# Nanobody variants against an actinomycete maleylpyruvate isomerase N-terminal domain-containing protein

Target sequence: MTHTAAGYAAAVDRLDLLTQRFASAAERVSDWGAPVPACPRWTARKLVVHLGLIHAWAASAIGASHAPPEAQFDLGDAPLPTWYRARAGELIATLRASAPDSTAWTLWGERVAAFWARRQGHETIVHTFDLAQSLGAGAGEPRADLWSVPEDLALDGIREVVEGFYPRQVRLGRSAGLPGVVRIEVRTDDGALLATLDVPARDGSSDGPLLGTLRGSASQLYLGLWGRAPLPGADAELAEAIHAARLTP

Starting nanobody (VHH) sequence: ELQLVESGGGLVQAGGSLTVSCAASGDVLSIVDEGWSRQAPGKERELVAEIRSDGRTKYADTVKGRFTISRDNAKNTLYLQMNSLKPEDTAMYYCAATTPVSLFFGPSHWGQGTQVTVSG

Here is the predicted structure of the unmutated complex.
């Protein structure tokens, strides 16, 4: 329930590695105008700028009592990957100077710095997928040497969507919510059940009618919930209901 | 600085069609999601249609099947095609954009609006 200092330090160290991997991928970009298949309006340039600005915003939320203002983009003459590394470095330094329970403004839940270590991890891994697609041959899952997600991080990301983003989307009136319960069965590659989560209906009920079950690996479900891949195990009716419910921003 | 400018409003007969446009200029790289809202006299502003960065769209129930949102990325221009117009569609139509931070709160940039008046 309470974040540990060791767990927090490990999460920040993981975020540091994730941001370094994204920066290294950005250094491979040869065409900054290349499309991003998961976000067709975006170029590789826009994707890298977006992630850097979100890192800067997250850093400014540490110690804040109110939502901080959006960070201004100013590249100057720096190469874009160098600019990104600076924004990521500032975030990592801020988090390392903080305790897990240091005061922070947050999107939901506990008002603590540990929120941002978690949230920025997921922001980085999802957008690394997007960049890897832009670097590869097109849409679809990138090759494993271009992108992967640890099973534990993917599972935590599924919980973040179900427990954080979805309720917030409903609360803010951006989503009408699900007309019934959706079950998520997370399985290992060998098929063993790793976790079961129930996504509640729009009225908050977990004991209403079952619309259906999503079933797949943590990474398949993670990508599916973020709209980067098909929803594993969903028939067309279930997939349409989930898409209409807008579980993420 | 990101700026949004609407055009194409005017007077149209009930049952007619009209297309309104929104040209984005300045910091267009900051745009994540975009859409159209409208405000009739004495009413609160309401969402009409939105299009997300991934191309997914959403429409108000009152316009579904009649209105189509689209965008031309090369021209940085958002469109709203309005068919089968009704007097109830009379409103000031506003273009709106969401930026990386404001994505979590709602649109942060708005145009000045373009008036659509449906007579008959």
């Amino acid at each position: 329930m309470t974040h540990t200092a060791a767990g927090y330090a490990a999460a920040v160290d993981r975020l540091d590695l994730l941001t370094q991997r994204f920066a290294s991928a950005a250094e491979r970009v040869s065409d900054w105008g290349a499309p991003v298949p998961a976000c067709p309006r975006w170029t590789a340039r826009k994707l890298v700028v977006h992630l850097g600005l979100i890192h800067a915003w997250a850093a400014s939320a540490i110690g804040a009592s109110h939502a901080p203002p959006e960070a201004q983009f100013d590249l100057g003459d720096a190469p874009l990957p160098t600019w990104y590394r600076a924004r990521a470095g500032e975030l990592i330094a801020t988090l390392r100077a903080s305790a897990p329970d240091s005061t922070a403004w947050t999107l939901w839940g506990e008002r603590v710095a540990a929120f941002w270590a978690r949230r920025q991890g997921h922001e980085t891994i999802v957008h690394t997928f997007d960049l890897a697609q832009s670097l590869g041959a097109g849409a679809g899952e990138p090759r494993a040497d271009l992108w992967s997600v640890p099973e534990d991080l993917a599972l935590d990301g599924i919980r973040e969507v179900v427990e954080g983003f979805y309720p917030r989307q409903v609360r803010l009136g951006r989503s009408a919510g699900l007309p019934g319960v959706v079950r998520i069965e997370v399985r290992t590659d060998d098929g063993a059940l790793l976790a079961t989560l129930d996504v509640p209906a729009r009225d908050g009920s977990s004991d209403g009618p079952l619309l259906g079950t999503l079933r797949g690996s943590a990474s398949q479900l993670y990508l599916g919930l973020w709209g980067r891949a098909p929803l594993p195990g969903a028939d067309a009716e279930l997939a349409e209901a989930i898409h209409a419910a807008r579980l993420t921003p | 600085e990101l700026q949004l400018v609407e055009s194409g409003g005017g007077l149209v007969q009930a049952g007619g069609s009209l297309t309104v446009s929104c040209a984005a200029s300045g910091d267009v790289l900051s745009i994540v999601d975009e859409g159209w809202s409208r405000q009739a006299p004495g009413k609160e502003r309401e969402l009409v249609a939105e299009i997300r960065s991934d191309g997914r769209t959403k429409y108000a129930d009152t316009v579904k099947g009649r209105f189509t949102i689209s965008r031309d990325n090369a021209k940085n221009t958002l469109y709203l095609q309005m068919n089968s117009l009704k007097p109830e569609d009379t409103a000031m139509y506003y273009c709106a954009a969401t930026t990386p931070v404001s994505l979590f709160f709602g649109p942060s940039h708005w145009g000045q609006g373009t008036q659509v008046t449906v007579s008959g």

The site on the target, a maleylpyruvate isomerase N-terminal domain-containing protein from Actinomycetes, spanned helices and neighbouring loops. Residues are numbered sequentially along each chain, not by an antibody scheme. In the starting model, the binder's CDR1 and CDR2 met target Arg41, Trp42, Lys46, Arg246 and Pro249. CDR3 covered a largely hydrophobic surface that included target Ile54, Trp57, Trp105, Leu107 and Phe165, and formed hydrogen bonds with target Glu70, Arg168 and Arg174.

All structures and outcomes described here were computed, and none was measured in an assay. Each design was made by mutating the running best, initially the starting nanobody, and was compared with it.

## 1. V101N

Next to the running best, the V101N variant was predicted to bind the target worse. Val101, in CDR3, had rested against target Trp57 and Glu70. The variant could not be placed with confidence, so its contacts are unknown, but a polar amide is plausibly a poorer partner than valine for the tryptophan ring.

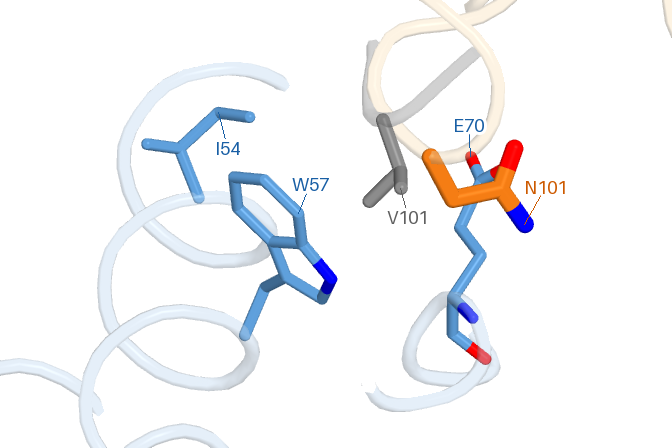
V101N laid onto the earlier design's pose, with the old side chain in gray, the new one in orange, and target Ile54, Trp57 and Glu70 in blue. Each close-up shows one of several predicted models, with close polar atoms joined by dashes; the description keeps to bonds found in a majority of the models.

## 2. L103D

The computed outcome of L103D for engagement of the target was a loss. Leu103 of CDR3 had lain against target Pro249 and formed a backbone hydrogen bond to target Arg174. No reliable pose emerged for the variant. A short, charged aspartate may have given up the contact with the proline while offering nothing in its place.

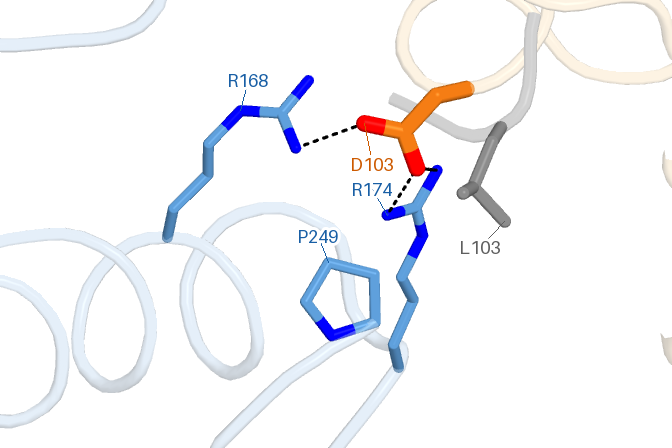
L103D with target Arg168, Arg174 and Pro249.

## 3. P100R and F105D

For the P100R/F105D variant, modelled binding deteriorated. Both positions lie in CDR3, where Pro100 had contacted target His50 and Ile54, and Phe105 target Trp57 and Trp105. Burying charges on these surfaces would probably be costly, but the variant's pose was uncertain and the loss could not be assigned to either mutation.

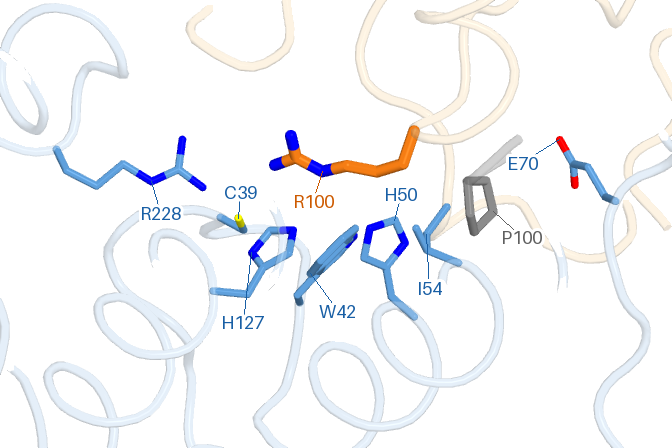
P100R with target residues including Trp42, His50, Ile54 and Glu70.

## 4. L29D and P100K

The predicted effect of L29D with P100K on binding was detrimental. Leu29, in CDR1, had only grazed target Lys46, whereas Pro100 had been seated on target His50 and Ile54. The new complex was not modelled confidently. As in design 3, a long cationic side chain may have fitted poorly where the compact proline had been, although neither design isolated position 100.

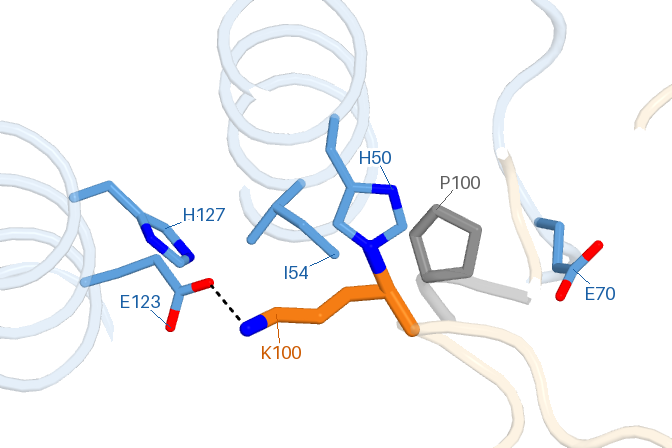
P100K with target residues including His50, Ile54 and Glu70.

## 5. R52K

The R52K variant was expected to bind less avidly than the running best. Arg52, in CDR2, had formed a hydrogen bond to the backbone of target Pro249, despite lying near the like charge of target Arg246. Lysine keeps that charge but lacks arginine's broad, flat end group, which may matter here. Without a dependable pose, this remained an inference.

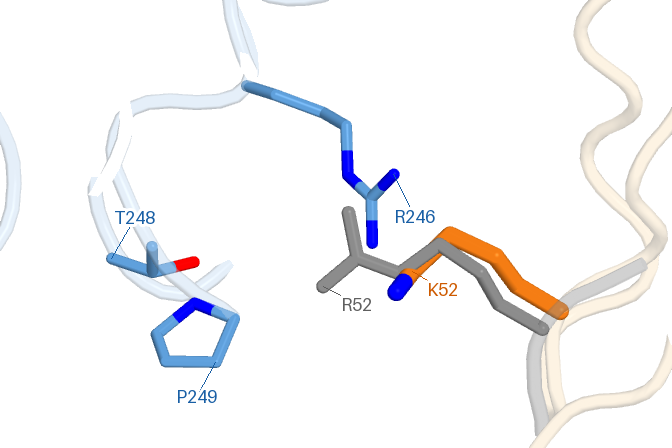
R52K with target Arg246, Thr248 and Pro249.

## 6. L103R

L103R was predicted to leave the nanobody far better able to bind the target. The CDR3 backbone hydrogen bond to target Arg174 persisted, and where leucine had simply leaned on target Pro249, arginine formed a hydrogen bond to that residue's backbone.

A long side chain able to donate hydrogen bonds therefore seemed to suit this position, consistent with the loss for aspartate, which has neither property. Charge alone would not have suggested the result, given the target arginines nearby. L103R was carried forward.

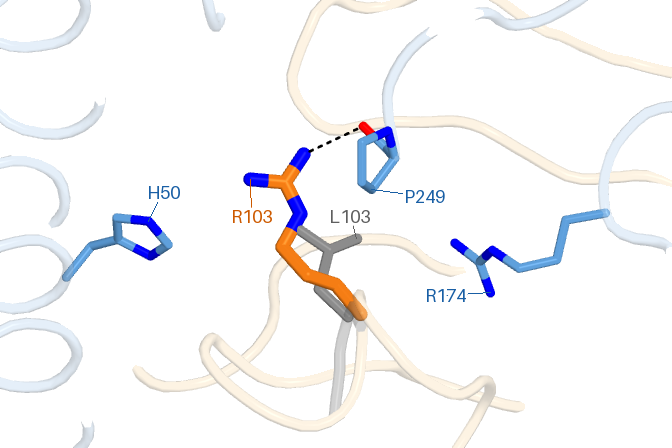
L103R with target His50, Arg174 and Pro249.

## 7. V28I and P107F

Compared with the running best, the V28I/P107F variant was modelled as binding better. In CDR1, Ile28 only brushed target Lys46, as valine had, and binder position 107 in CDR3 made no persistent target contact as either proline or phenylalanine. The contacts did not explain the gain, and neither mutation could be credited alone. Both joined L103R in the running best.

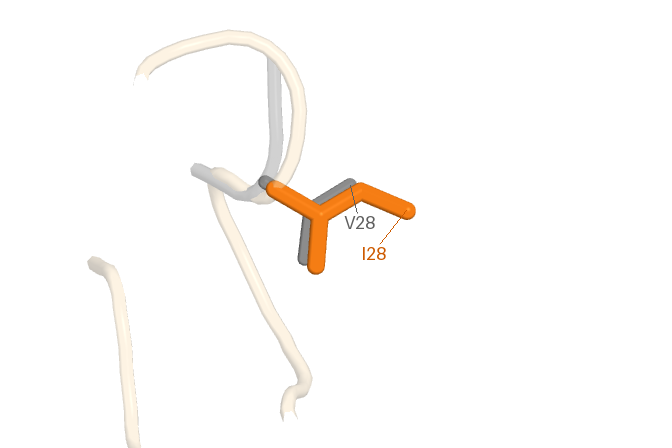
V28I, with no target residue close enough to be drawn.

## 8. L29D and V101I

The predicted outcome of L29D with V101I was a loss of engagement. In CDR1, Leu29 had by now settled against target Lys46, whereas Asp29 contacted target Val49 and formed a salt bridge with target Arg45. In CDR3, Ile101 stayed against target Trp57 and Glu70 but lacked the backbone hydrogen bond to Glu70 that valine made in the running best. Binder Arg52 also lost its bond to the target Pro249 backbone. The new salt bridge apparently did not offset these losses, though the two mutations' effects could not be separated.

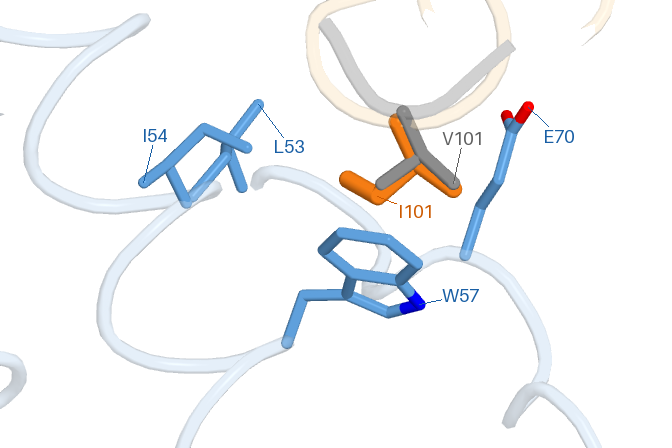
V101I with target Leu53, Ile54, Trp57 and Glu70.

## 9. S102H and F104W

For the S102H/F104W variant, computed binding deteriorated sharply. Within CDR3, Ser102 had scarcely reached target Glu70, but Phe104 had nestled among target Trp57, Leu107, Phe165 and Pro249, with a backbone hydrogen bond to target Arg168. No trustworthy arrangement was obtained for the variant. Tryptophan may have been too large for this hydrophobic pocket, although the histidine could also have been responsible.

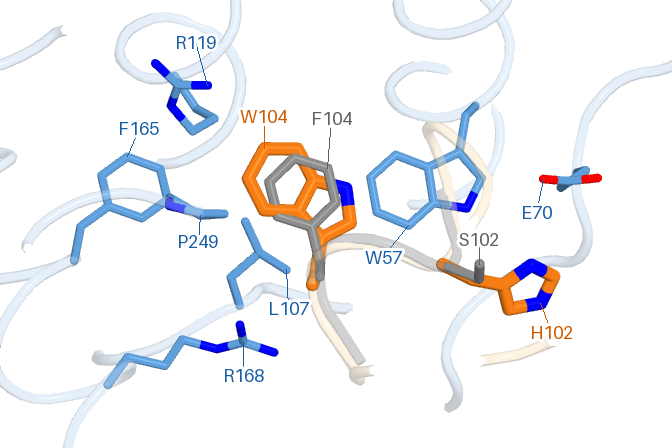
F104W and S102H with target residues including Trp57, Glu70, Leu107 and Phe165.

## 10. L29Y and I51R

The modelled effect of L29Y with I51R on binding was strongly detrimental. Tyr29 kept the CDR1 contact with target Lys46 and also reached target Arg45. In CDR2, Ile51 had packed against target Arg41, and Arg51 instead brought a like charge close to it.

Binder Arg56 gained a salt bridge with target Glu240, but binder Arg52 lost its hydrogen bonds to target Arg41 and Pro249, and binder Ser53 left target Cys39. Repulsion may have unsettled CDR2, although I51R was not examined alone.

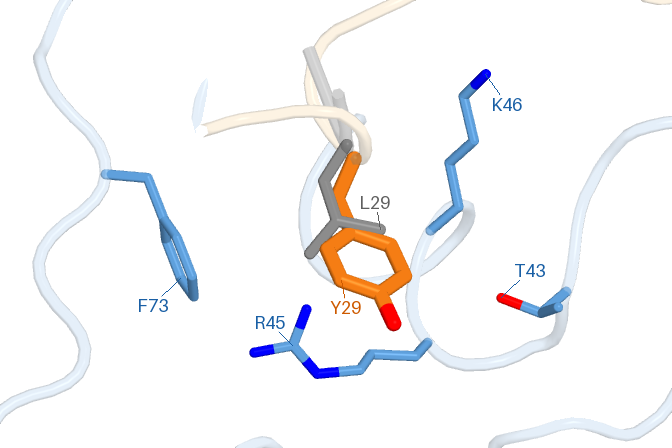
L29Y with target Thr43, Arg45, Lys46 and Phe73.

## 11. D33I

The D33I variant was expected to bind far less avidly than the running best. This CDR1 position made only glancing contact, with target Arg41 before the mutation and target Arg174 after it. Elsewhere, binder Val32 came away from target Trp42 and binder Arg103 lost its backbone hydrogen bond to target Arg174, while binder Arg52 gained a bond to the target Thr248 backbone. Asp33 may therefore act indirectly, by holding the binding loops in position.

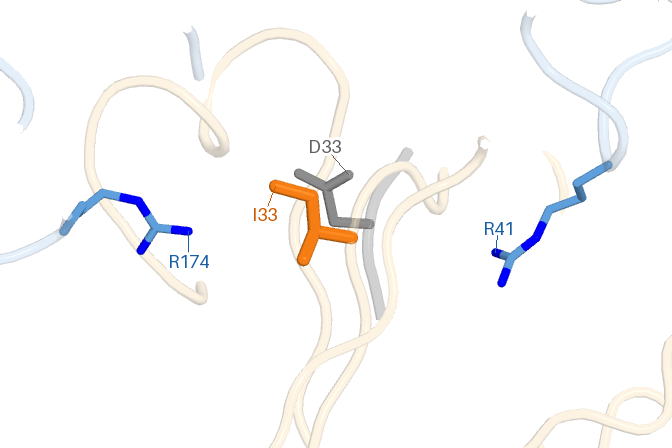
D33I with target Arg41 and Arg174.

## 12. F105L

F105L was predicted to leave the nanobody much less able to bind the target. Phe105 of CDR3 had spanned target Trp57, Ala67 and Trp105. Leucine retained the contacts with Ala67 and Trp105 but no longer reached Trp57. Hydrophobicity alone thus seemed insufficient, and the size and flat face of the aromatic ring were probably needed to bridge the target's tryptophans.

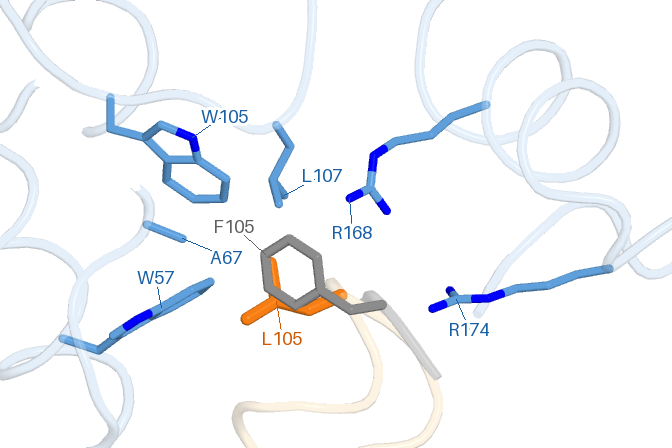
F105L with target residues including Trp57, Ala67 and Trp105.

## 13. V101Y and F105D

Next to the running best, the V101Y/F105D variant was computed to bind far worse. Both original CDR3 residues had contacted target Trp57, with Val101 also engaging target Glu70, and Phe105 target Ala67 and Trp105. The variant's placement was unresolved. Tyrosine may have crowded the space that valine filled, and aspartate removed the ring that design 12 had implicated, but their separate contributions were unknown.

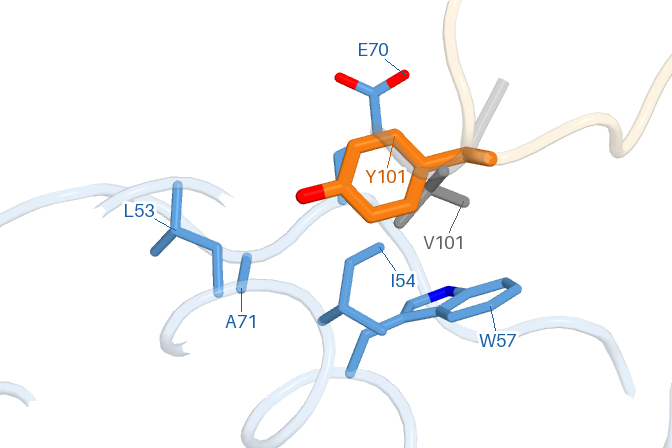
V101Y with target residues including Ile54, Trp57 and Glu70.

## 14. S30I

The predicted outcome of S30I for engagement of the target was an improvement. Ser30, in CDR1, had made no lasting contact with the target, whereas isoleucine lightly touched target Leu53. A little extra hydrophobic surface against this helix residue may have helped, although so slight a contact hardly explains the gain in full. S30I was kept in the running best.

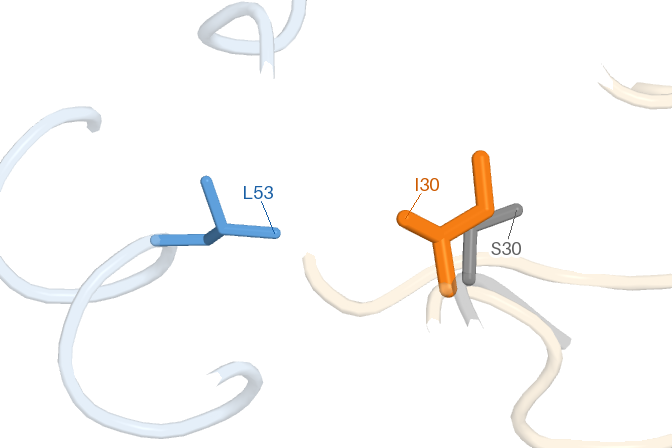
S30I with target Leu53.

## 15. R52Y

The R52Y variant was expected to bind about as well as the running best. Tyrosine preserved the CDR2 packing against target Arg246 without the like charge. It gave up the hydrogen bond to the target Pro249 backbone and made one through its own backbone to target Arg41.

Binder Glu50 lost its salt bridge with target Arg246, the charge of binder Lys58 no longer lay near that arginine, and binder Thr99 stopped packing against target Glu70. Gains and losses apparently cancelled. Together with R52K, this suggested that a large, flat group mattered more here than positive charge. The mutation was not retained.

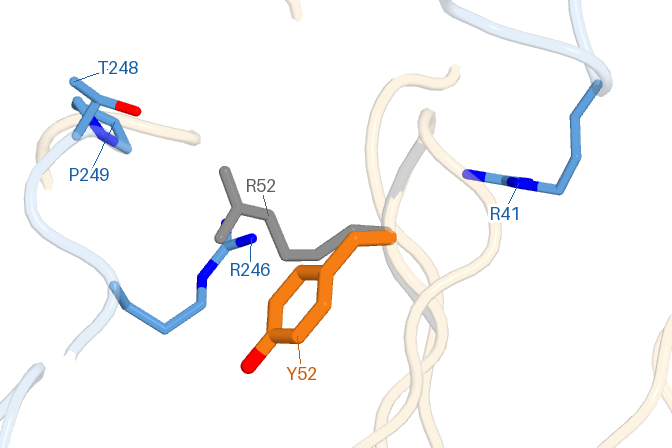
R52Y with target Arg41, Arg246, Thr248 and Pro249.

## 16. L29F

The computed effect of L29F on binding was detrimental. Leu29 had lain along target Arg45 and Lys46, but phenylalanine only skimmed Lys46. Other CDR1 residues found new contacts, Ile28 with target Phe73 and Ile30 with target Trp42 and Lys46, and the charge of binder Lys58 was no longer close to target Arg246. However, binder Ile31 lost its backbone hydrogen bond to target Lys46, and binder Ser53 parted from target Trp42. The rigid ring may have shifted CDR1 into a less favorable arrangement.

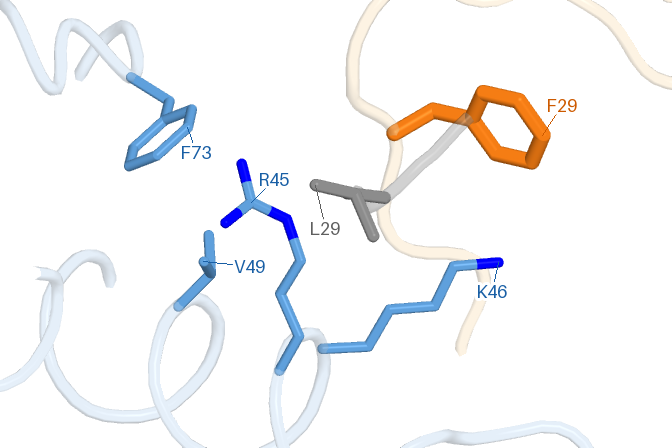
L29F with target Arg45, Lys46, Val49 and Phe73.

## 17. F104Y

F104Y was predicted to leave the nanobody about as able to bind as before. Tyr104 occupied the same pocket of target Trp57, Leu107, Phe165 and Pro249 and kept the CDR3 backbone hydrogen bond to target Arg168, although binder Thr99 lost its packing against target Glu70. The pocket seemed to tolerate the added hydroxyl without benefiting from it, and the running best was unchanged.

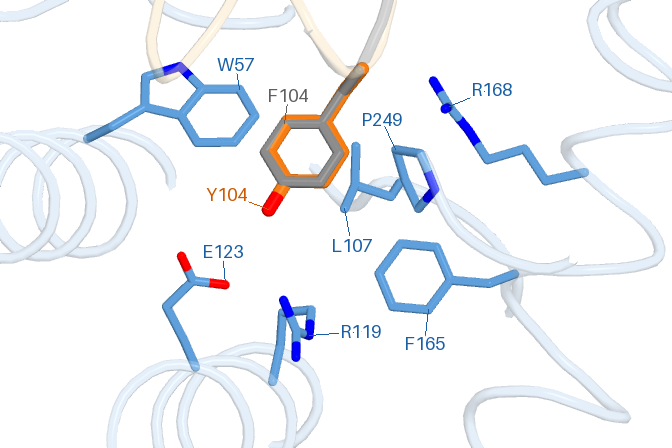
F104Y with target residues including Trp57, Leu107, Phe165, Arg168 and Pro249.

## Overall best design

Design 14, carrying V28I, S30I, L103R and P107F, ranked highest. Its interface was modelled with confidence, and it was predicted to bind far better than the starting nanobody.

Final sequence: ELQLVESGGGLVQAGGSLTVSCAASGDILIIVDEGWSRQAPGKERELVAEIRSDGRTKYADTVKGRFTISRDNAKNTLYLQMNSLKPEDTAMYYCAATTPVSRFFGFSHWGQGTQVTVSG

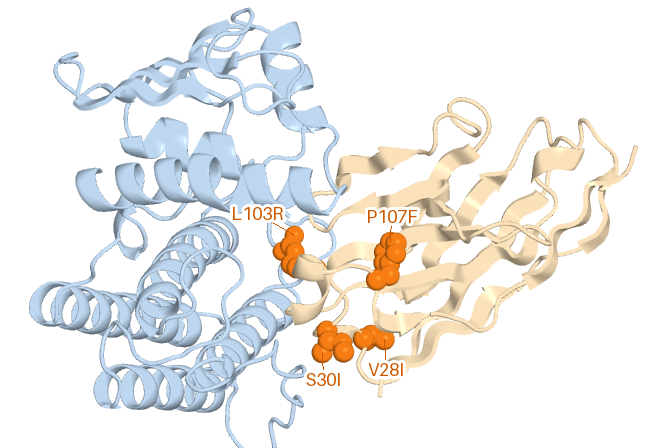
The whole final complex, with the target in pale blue, the binder in pale orange and the side chains that differ from the start as orange spheres.

## What the target asks of a binder

The predictions favored a CDR3 closely fitted to the hydrophobic surface around target Trp57. This meant compact, nonpolar residues at binder positions 100 and 101 (proline and valine), phenylalanine or tyrosine at 104, and phenylalanine at 105. At 103 they strongly favored arginine, which reached the backbone of target Pro249.

In CDR1, they favored Leu29 against target Arg45 and Lys46, isoleucine over serine at 30, and keeping Asp33 despite its slight direct contact. In CDR2, arginine or tyrosine served at 52, beside target Arg246. Binder Ile28 and Phe107 were favored as a pair, for reasons the contacts did not reveal.

Single mutations argued against asparagine at binder position 101, aspartate at 103, leucine at 105, phenylalanine at 29, isoleucine at 33 and lysine at 52. Paired mutations argued, less certainly, against long cationic residues at 100, larger residues at 101, histidine at 102, tryptophan at 104, aspartate at 105, aspartate or tyrosine at 29, and arginine at 51 beside target Arg41. Several variants gained a salt bridge or new packing yet ranked lower, so the predictions favored adding contacts only where the existing loop packing and backbone hydrogen bonds largely survived.